The target was NusB from Lactobacillaceae, a bacterial transcription antitermination protein.

Target sequence: MANLTRHESRQAAFQILFALEKDPQNNNIDRLYDIVLEGKDFDDYLPRLVNGILGNKIDLDAQISEHLAAGWAIARINKADLVILRLAIYELSQQLVPYKVAIDEALILAKTFADEDDRKFVNGVLKNFAPKVEATDTKD

Starting binder, a 79-residue minibinder: DDDDDDDDDDEDIRDLRAAYARNRDRLGSAGLDLDELLSEFRSTRRREGNLPALVFILRAQVYISEGRSARAILELLRR

In silico complex, binder last:
Amino acid sequence: MANLTRHESRQAAFQILFALEKDPQNNNIDRLYDIVLEGKDFDDYLPRLVNGILGNKIDLDAQISEHLAAGWAIARINKADLVILRLAIYELSQQLVPYKVAIDEALILAKTFADEDDRKFVNGVLKNFAPKVEATDTKD
Amino acid sequence: DDDDDDDDDDEDIRDLRAAYARNRDRLGSAGLDLDELLSEFRSTRRREGNLPALVFILRAQVYISEGRSARAILELLRR
Repeated sequence: MANLTRHESRQAAFQILFALEKDPQNNNIDRLYDIVLEGKDFDDYLPRLVNGILGNKIDLDAQISEHLAAGWAIARINKADLVILRLAIYELSQQLVPYKVAIDEALILAKTFADEDDRKFVNGVLKNFAPKVEATDTKD
Repeated sequence: DDDDDDDDDDEDIRDLRAAYARNRDRLGSAGLDLDELLSEFRSTRRREGNLPALVFILRAQVYISEGRSARAILELLRR
């Protein structure tokens, strides 16, 4: 049975999470799934992203805030950038993908849903999350 | 005031216009004009009930990223 790719799951997760940022009532997430997926089947990866990010929003935002320039607050960040950053940082924190994959996928989301300034901003923040030990050089 | 009678989502129409303006270069280059997107948004909302305007625009942008034509995008948005 054809399921979403991980890339498609990230796109769907972005759409659902972004809509939830704009919907203070947050009482219709099943409807958001229906709209975004258009009847496609999905595996556990999509709800893992959505539920995991929603359940960790305070911690994810704290991590983002640590790497903002002085005088910047979360409230000043474009909502699209904020959702992209939460998604990438969540995947990194859960060791779901290598750092390079997380940042590349985040930049693709920015290309799809935001502009070039947003892409540069997202890239700049995510560079602070690079691992100190590269995945290919763990033997030291 | 007539806008309020049929659209209890004046906020949603305003949000759709703003999202279009923010993404005009991408949407316009793909051949999607605002009037067509508004018509499709209203039709889908009438058929399916509450529909977040921002999700509607986000779906269009996904289809643009897939390289689809404006006609194909409008057909996909109807579904």

The site was a largely helical surface, with the target's Phe18, Leu32, Ile35 and Phe113 providing hydrophobic footing and its Lys22, Arg31 and Glu38 providing charge. The binder began with its third helix across this surface and its first two helices making polar contacts. All structures and outcomes here were computed predictions, not measurements.

## Gln61 to Arg

The variant with Gln61 to Arg was predicted to bind worse than the starting design. Gln61, on the third helix, had only grazed the target's Thr112 and Phe113. No reliable pose emerged with arginine, and so light a contact did little to explain why.

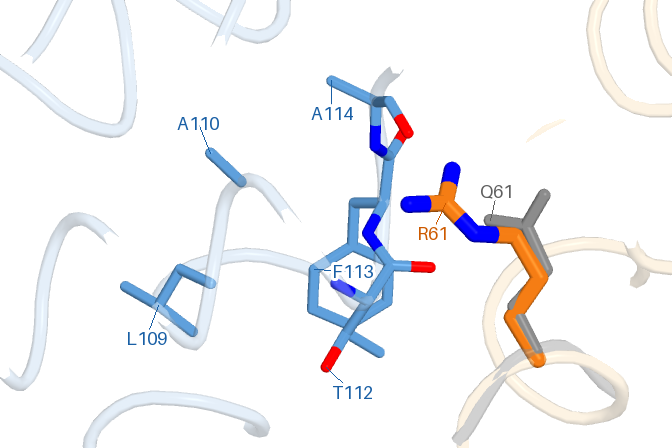
Gln61 to Arg near the target's Thr112 and Phe113, overlaid on the earlier pose, with the old side chain gray, the new one orange and target residues blue. Only one of the repeated predictions is pictured each time, with dashes for its possible hydrogen bonds; the description keeps to bonds found in a majority of the models.

## Leu58 to Lys with Gln61 to Arg

Under Leu58 to Lys and Gln61 to Arg, predicted binding was worse, with no dependable pose. Leu58 had nestled against the target's Phe14, Gln15, Phe18 and Phe113. Burying a charge among aromatic rings can be costly, but Arg61 had already been unfavorable alone.

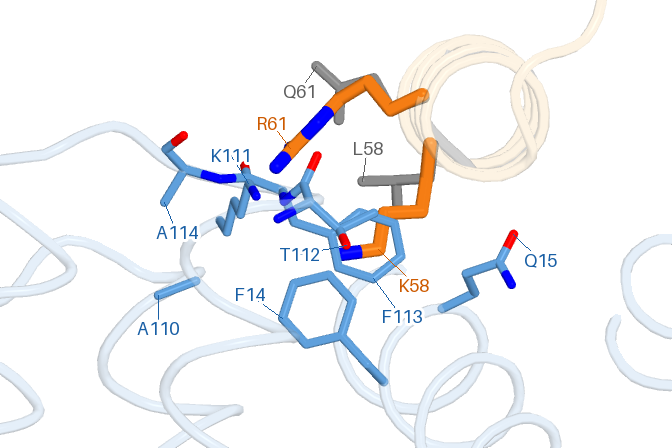
Leu58 to Lys and Gln61 to Arg, overlaid near the target's Phe14, Gln15 and Phe113.

## Glu48 to Gln with Tyr63 to Asn

When Glu48 to Gln was paired with Tyr63 to Asn, modelled binding worsened. Glu48, on the second helix, had made a salt bridge and a backbone hydrogen bond with the target's Arg31, while Tyr63, on the third, had hydrogen-bonded to the target's Glu38. The pose became uncertain, and this variant could not separate the swaps.

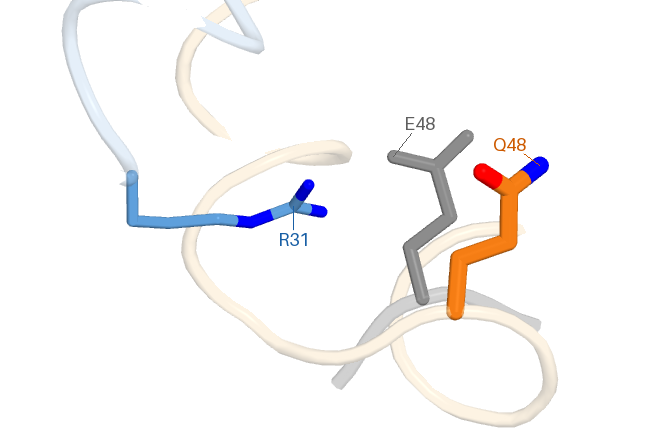
Glu48 to Gln, overlaid near the target's Arg31.

## Gln61 to Asp

Taken on its own, Gln61 to Asp appeared to disfavor predicted binding, leaving no trustworthy pose. Like arginine, aspartate brought a charge near the target's Phe113, suggesting that this spot preferred a neutral side chain.

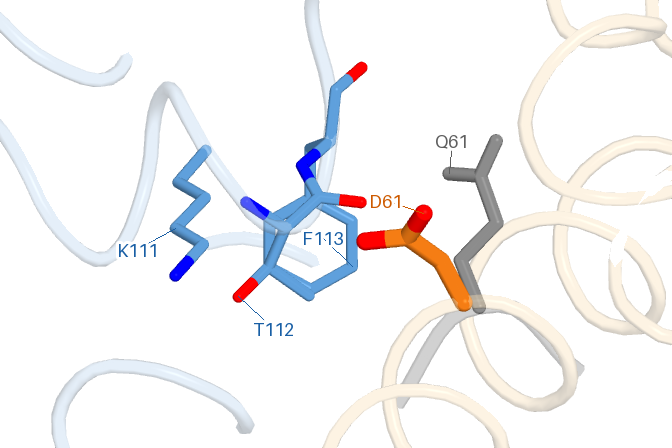
Gln61 to Asp, overlaid near the target's Lys111, Thr112 and Phe113.

## Arg59 to Ala

Introducing Arg59 to Ala decreased the binder's predicted affinity. From the third helix, Arg59 had lain against the target's Glu38 and formed a salt bridge with it. Alanine offered neither the reach nor the charge, which may be why the pose became uncertain.

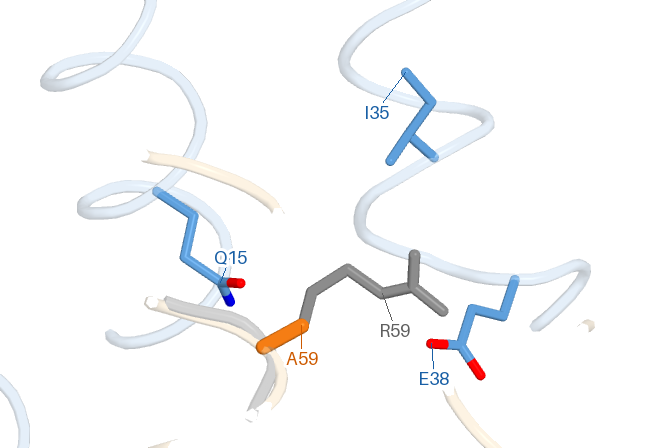
Arg59 to Ala, overlaid near the target's Ile35 and Glu38.

## Tyr63 to Ile

As for Tyr63 to Ile, computed binding suffered and no firm pose emerged. Isoleucine could not replace tyrosine's hydrogen bond to the target's Glu38. The earlier asparagine was polar but short, so reach probably mattered too.

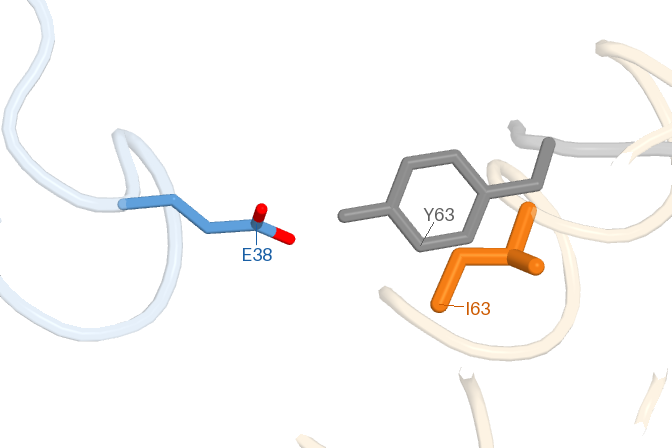
Tyr63 to Ile near the target's Glu38.

## Glu48 to Gln

The variant with Glu48 to Gln alone was predicted to bind better, and it became the working design. Gln48 gave up the salt bridge to the target's Arg31 but kept the backbone hydrogen bond. The charge pair was evidently dispensable, though the contacts did not explain the gain. This pointed to Asn63 as the liability in the earlier pairing.

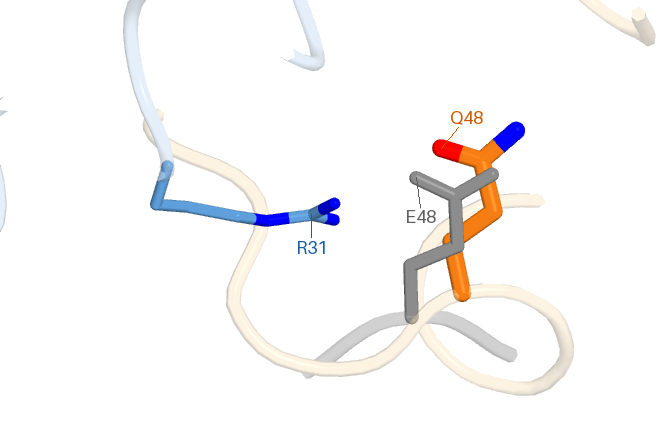
Glu48 to Gln near the target's Arg31.

## Asp25 to Glu with Gln61 to Arg

Under Asp25 to Glu and Gln61 to Arg, predicted binding fell below that of the working design. Position 25, on the first helix, made no lasting target contact with either residue. Arg61 rested on the target's Phe113, as Gln61 now did, and added a hydrogen bond to its backbone. However, the binder's Arg26 lost its bond to the backbone of the target's Ala114.

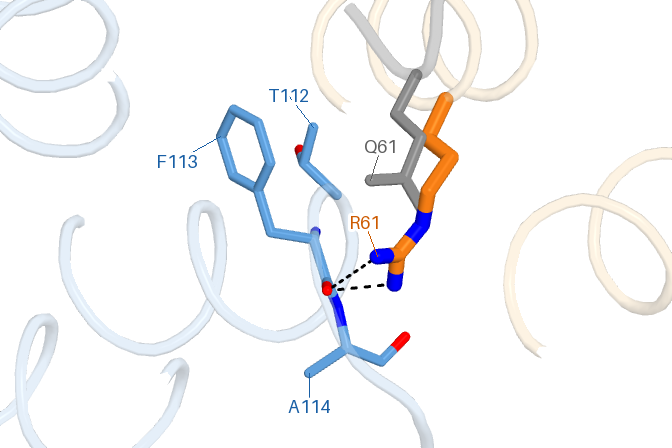
Gln61 to Arg near the target's Thr112, Phe113 and Ala114.

## Gln61 to Arg with Gln48 in place

With Gln61 to Arg as the only swap in the working design, modelled binding worsened. Arg61 traded packing on the target's Phe113 for a hydrogen bond to its backbone, and the binder shifted. The binder's Asp12, Asn50 and Leu51 gained contacts with the target's Lys22, Asp23 and Ala19, respectively. Meanwhile, Leu51 left the target's Ile35, and Arg26 lost its bonds to the backbone of the target's Lys111 and Ala114. The gains apparently did not cover the losses.

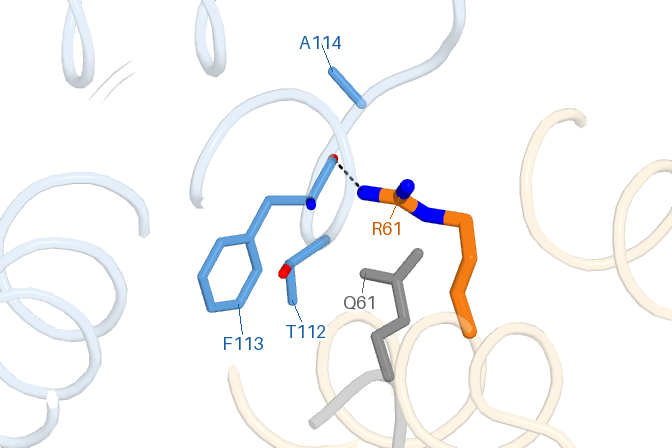
Gln61 to Arg beside the target's Thr112, Phe113 and Ala114.

## Gln61 to Glu

By itself, Gln61 to Glu appeared to disfavor predicted binding strongly, and no reliable pose remained. Glutamate nearly matches glutamine in shape, so charge beside the target's Phe113 was the likely problem.

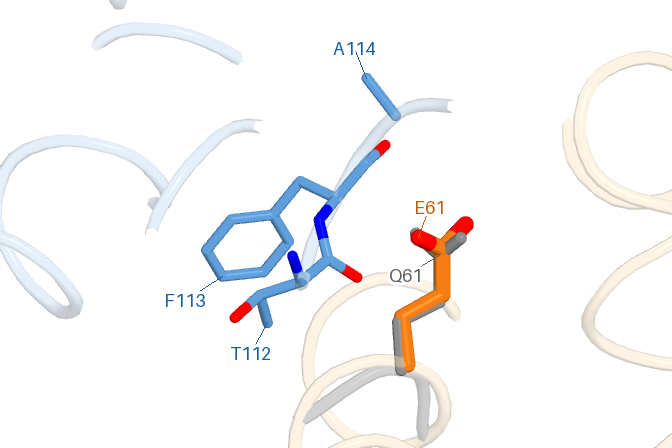
Gln61 to Glu, overlaid near the target's Thr112, Phe113 and Ala114.

## Arg59 to Thr with Tyr63 to Leu

Introducing Arg59 to Thr and Tyr63 to Leu greatly decreased predicted affinity and left the pose unresolved. The pair removed both the salt bridge and the hydrogen bond to the target's Glu38, along with Arg59's packing on the target's Ile35. Neither swap could be singled out, although each position had already proved sensitive.

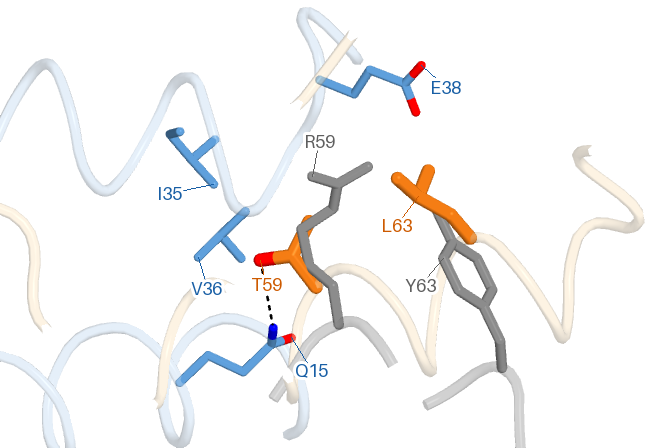
Arg59 to Thr and Tyr63 to Leu near the target's Ile35, Val36 and Glu38.

## Arg26 to Asp

In the case of Arg26 to Asp, computed binding suffered badly, with no credible pose. From the first helix, Arg26 had hydrogen-bonded to the backbone of the target's Lys111 and Ala114. Aspartate is short and cannot donate to backbone carbonyls, and the target's nearby Asp115 may have repelled it.

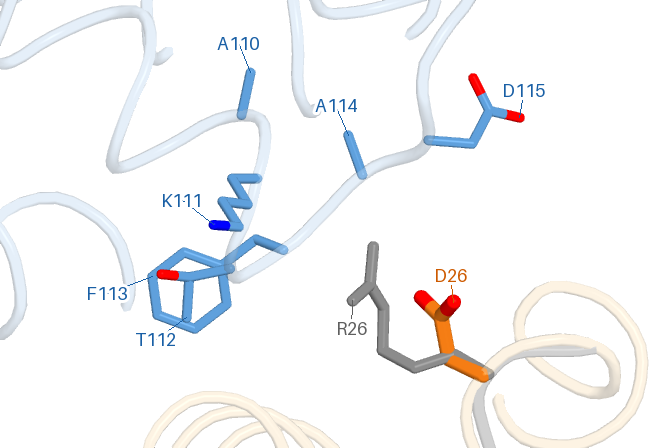
Arg26 to Asp, overlaid near the target's Lys111, Ala114 and Asp115.

## Leu51 to Gln

The Leu51 to Gln variant was predicted to bind far worse and yielded no convincing pose. Leu51, early in the third helix, had leaned on the target's Ile35. A polar amide was presumably a poor partner for that hydrocarbon surface.

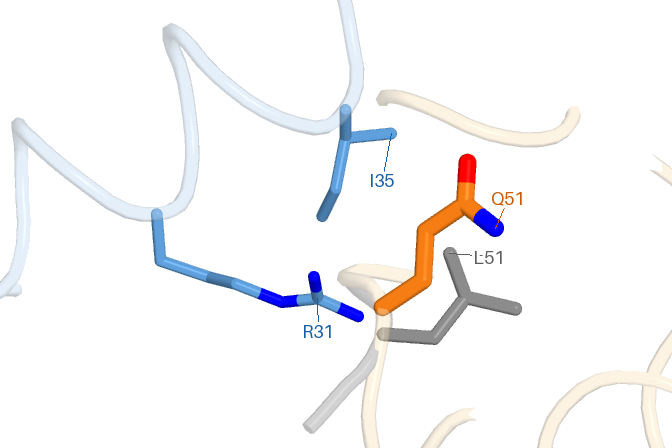
Leu51 to Gln, overlaid near the target's Arg31 and Ile35.

## Arg22 to Lys with Gly49 to Arg

Under Arg22 to Lys and Gly49 to Arg, predicted binding was worse and the pose uncertain. The binder's Arg22, on the first helix, had sat near the target's like-charged Lys22, and lysine preserved that charge. Gly49, in a loop, had brushed the target's Arg31, where arginine risked further repulsion and reduced flexibility. Either swap could have been responsible.

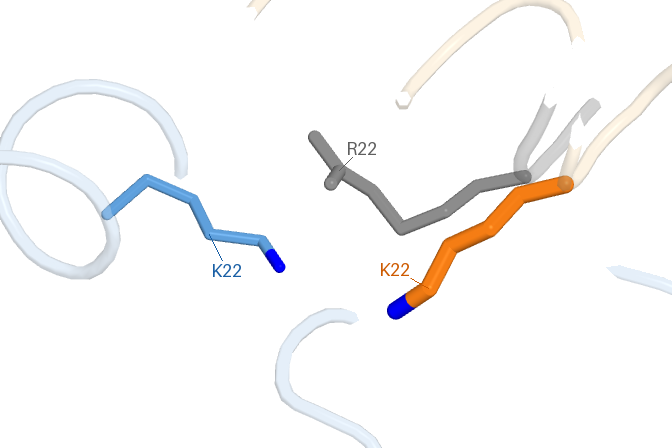
The binder's Arg22 to Lys, overlaid near the target's Lys22.

## Leu58 to Tyr with Val62 to Arg

When Leu58 to Tyr was combined with Val62 to Arg, modelled binding worsened sharply, with no settled pose. Leu58 had fitted against the target's Gln15, Phe18 and Phe113, and Val62, a helical turn along, against its Gln11 and Phe113. Bulkier, more polar replacements may have crowded this patch, though their separate effects were unknown.

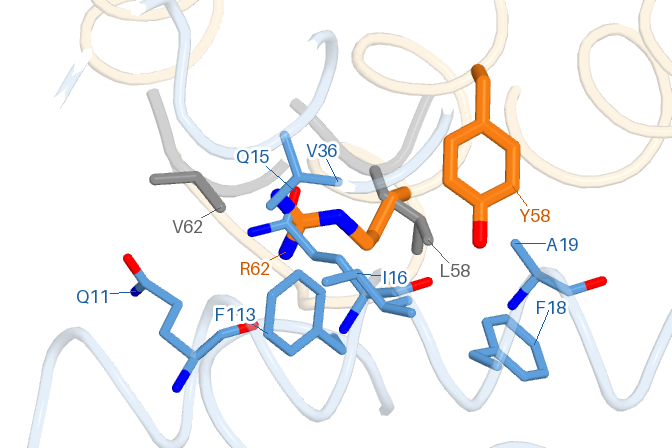
Leu58 to Tyr and Val62 to Arg, overlaid near the target's Gln11, Gln15, Phe18 and Phe113.

## Pro52 to Ala with Leu54 to Ile

Taken together, Pro52 to Ala and Leu54 to Ile appeared to favor predicted binding strongly, and both joined Gln48 in the working design. Pro52 had packed against the target's Leu32 and Ile35, whereas Ala52 only skimmed its Arg31 and Ile35. Ile54 retained leucine's contacts with the target's Phe18 and Lys22 and added its Ala19.

The binder also shifted. Its first-helix Glu11, Asp12 and Asp15 formed salt bridges with the target's Lys22, while Arg26 lost its bonds to the target backbone and Leu51 left the target's Ile35. Changed packing near the start of the third helix may have allowed this reseating, but neither swap was tested alone.

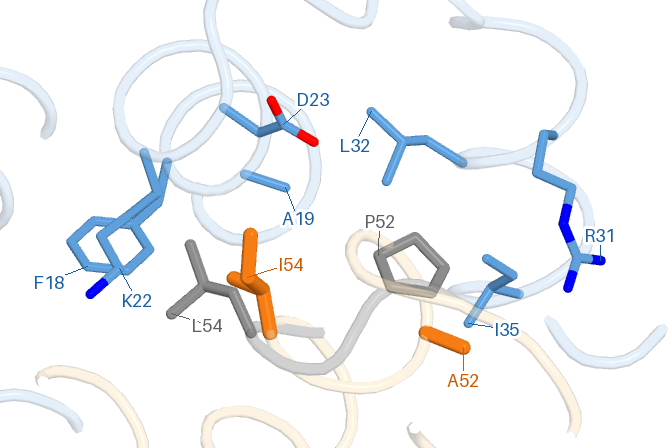
Pro52 to Ala and Leu54 to Ile near the target's Phe18, Ala19, Lys22, Leu32 and Ile35.

## Val62 to Leu

Introducing Val62 to Leu left predicted affinity about unchanged, and valine was retained. Leucine kept contact with the target's Phe113 and exchanged the target's Gln11 for its Thr112, apparently an even trade.

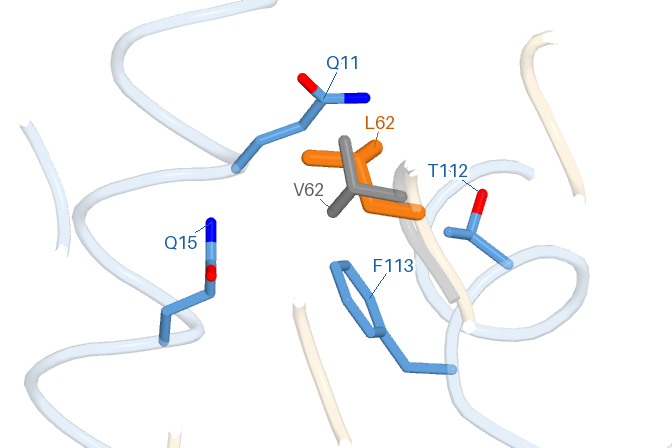
Val62 to Leu near the target's Gln11, Thr112 and Phe113.

## Ser43 to Arg

As for Ser43 to Arg, computed binding was essentially unaffected, and serine stayed. Neither side chain at this second-helix position made a persistent target contact, which probably explained the tolerance.

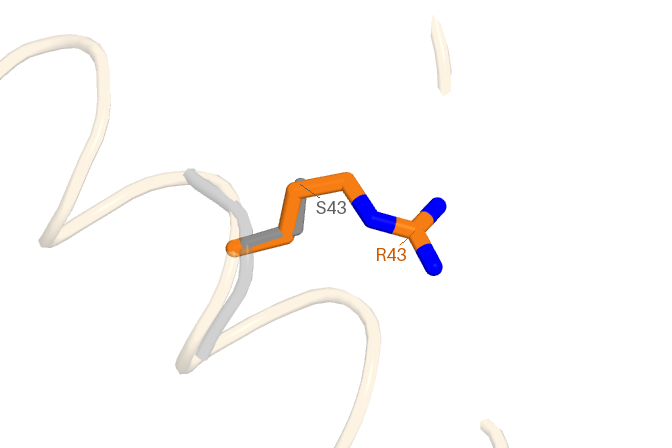
Ser43 to Arg, with no target residue close enough to be drawn.

## What the predictions favored

The best design carried Glu48 to Gln, Pro52 to Ala and Leu54 to Ile. It had a confidently modelled interface and was predicted to bind far better than the start.

Final sequence: DDDDDDDDDDEDIRDLRAAYARNRDRLGSAGLDLDELLSEFRSTRRRQGNLAAIVFILRAQVYISEGRSARAILELLRR

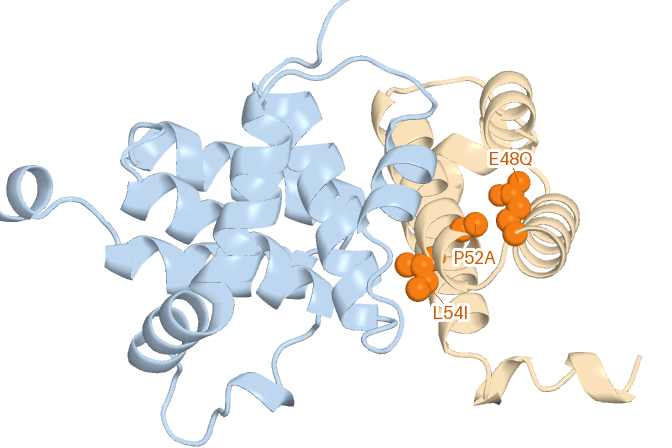
The final complex, with the target pale blue, the binder pale orange and side chains differing from the start as orange spheres.

The predictions favored a third helix with an aliphatic face. The binder's Leu51 ended up against the target's Asn26 and Leu32, and its Val55, never varied, against Ile35 and Val36. Its Ile54, Leu58 and Val62 covered the target's Phe18 and Phe113 between them, with Ala52 favored in combination with Ile54 and leucine tolerated at position 62.

Around that face, the predictions favored long hydrogen-bond donors, Arg59 and Tyr63, toward the target's Glu38, and neutral glutamines at binder positions 48 and 61. In the final pose, the binder's Glu11, Asp12 and Asp15 met the target's Lys22, and its Arg22 bonded to the backbone of the target's Ala114. The predictions disfavored charge of either sign at binder position 61, polar replacements on the aliphatic face, loss of the partners for the target's Glu38 and, at least in the earlier pose, aspartate at binder position 26.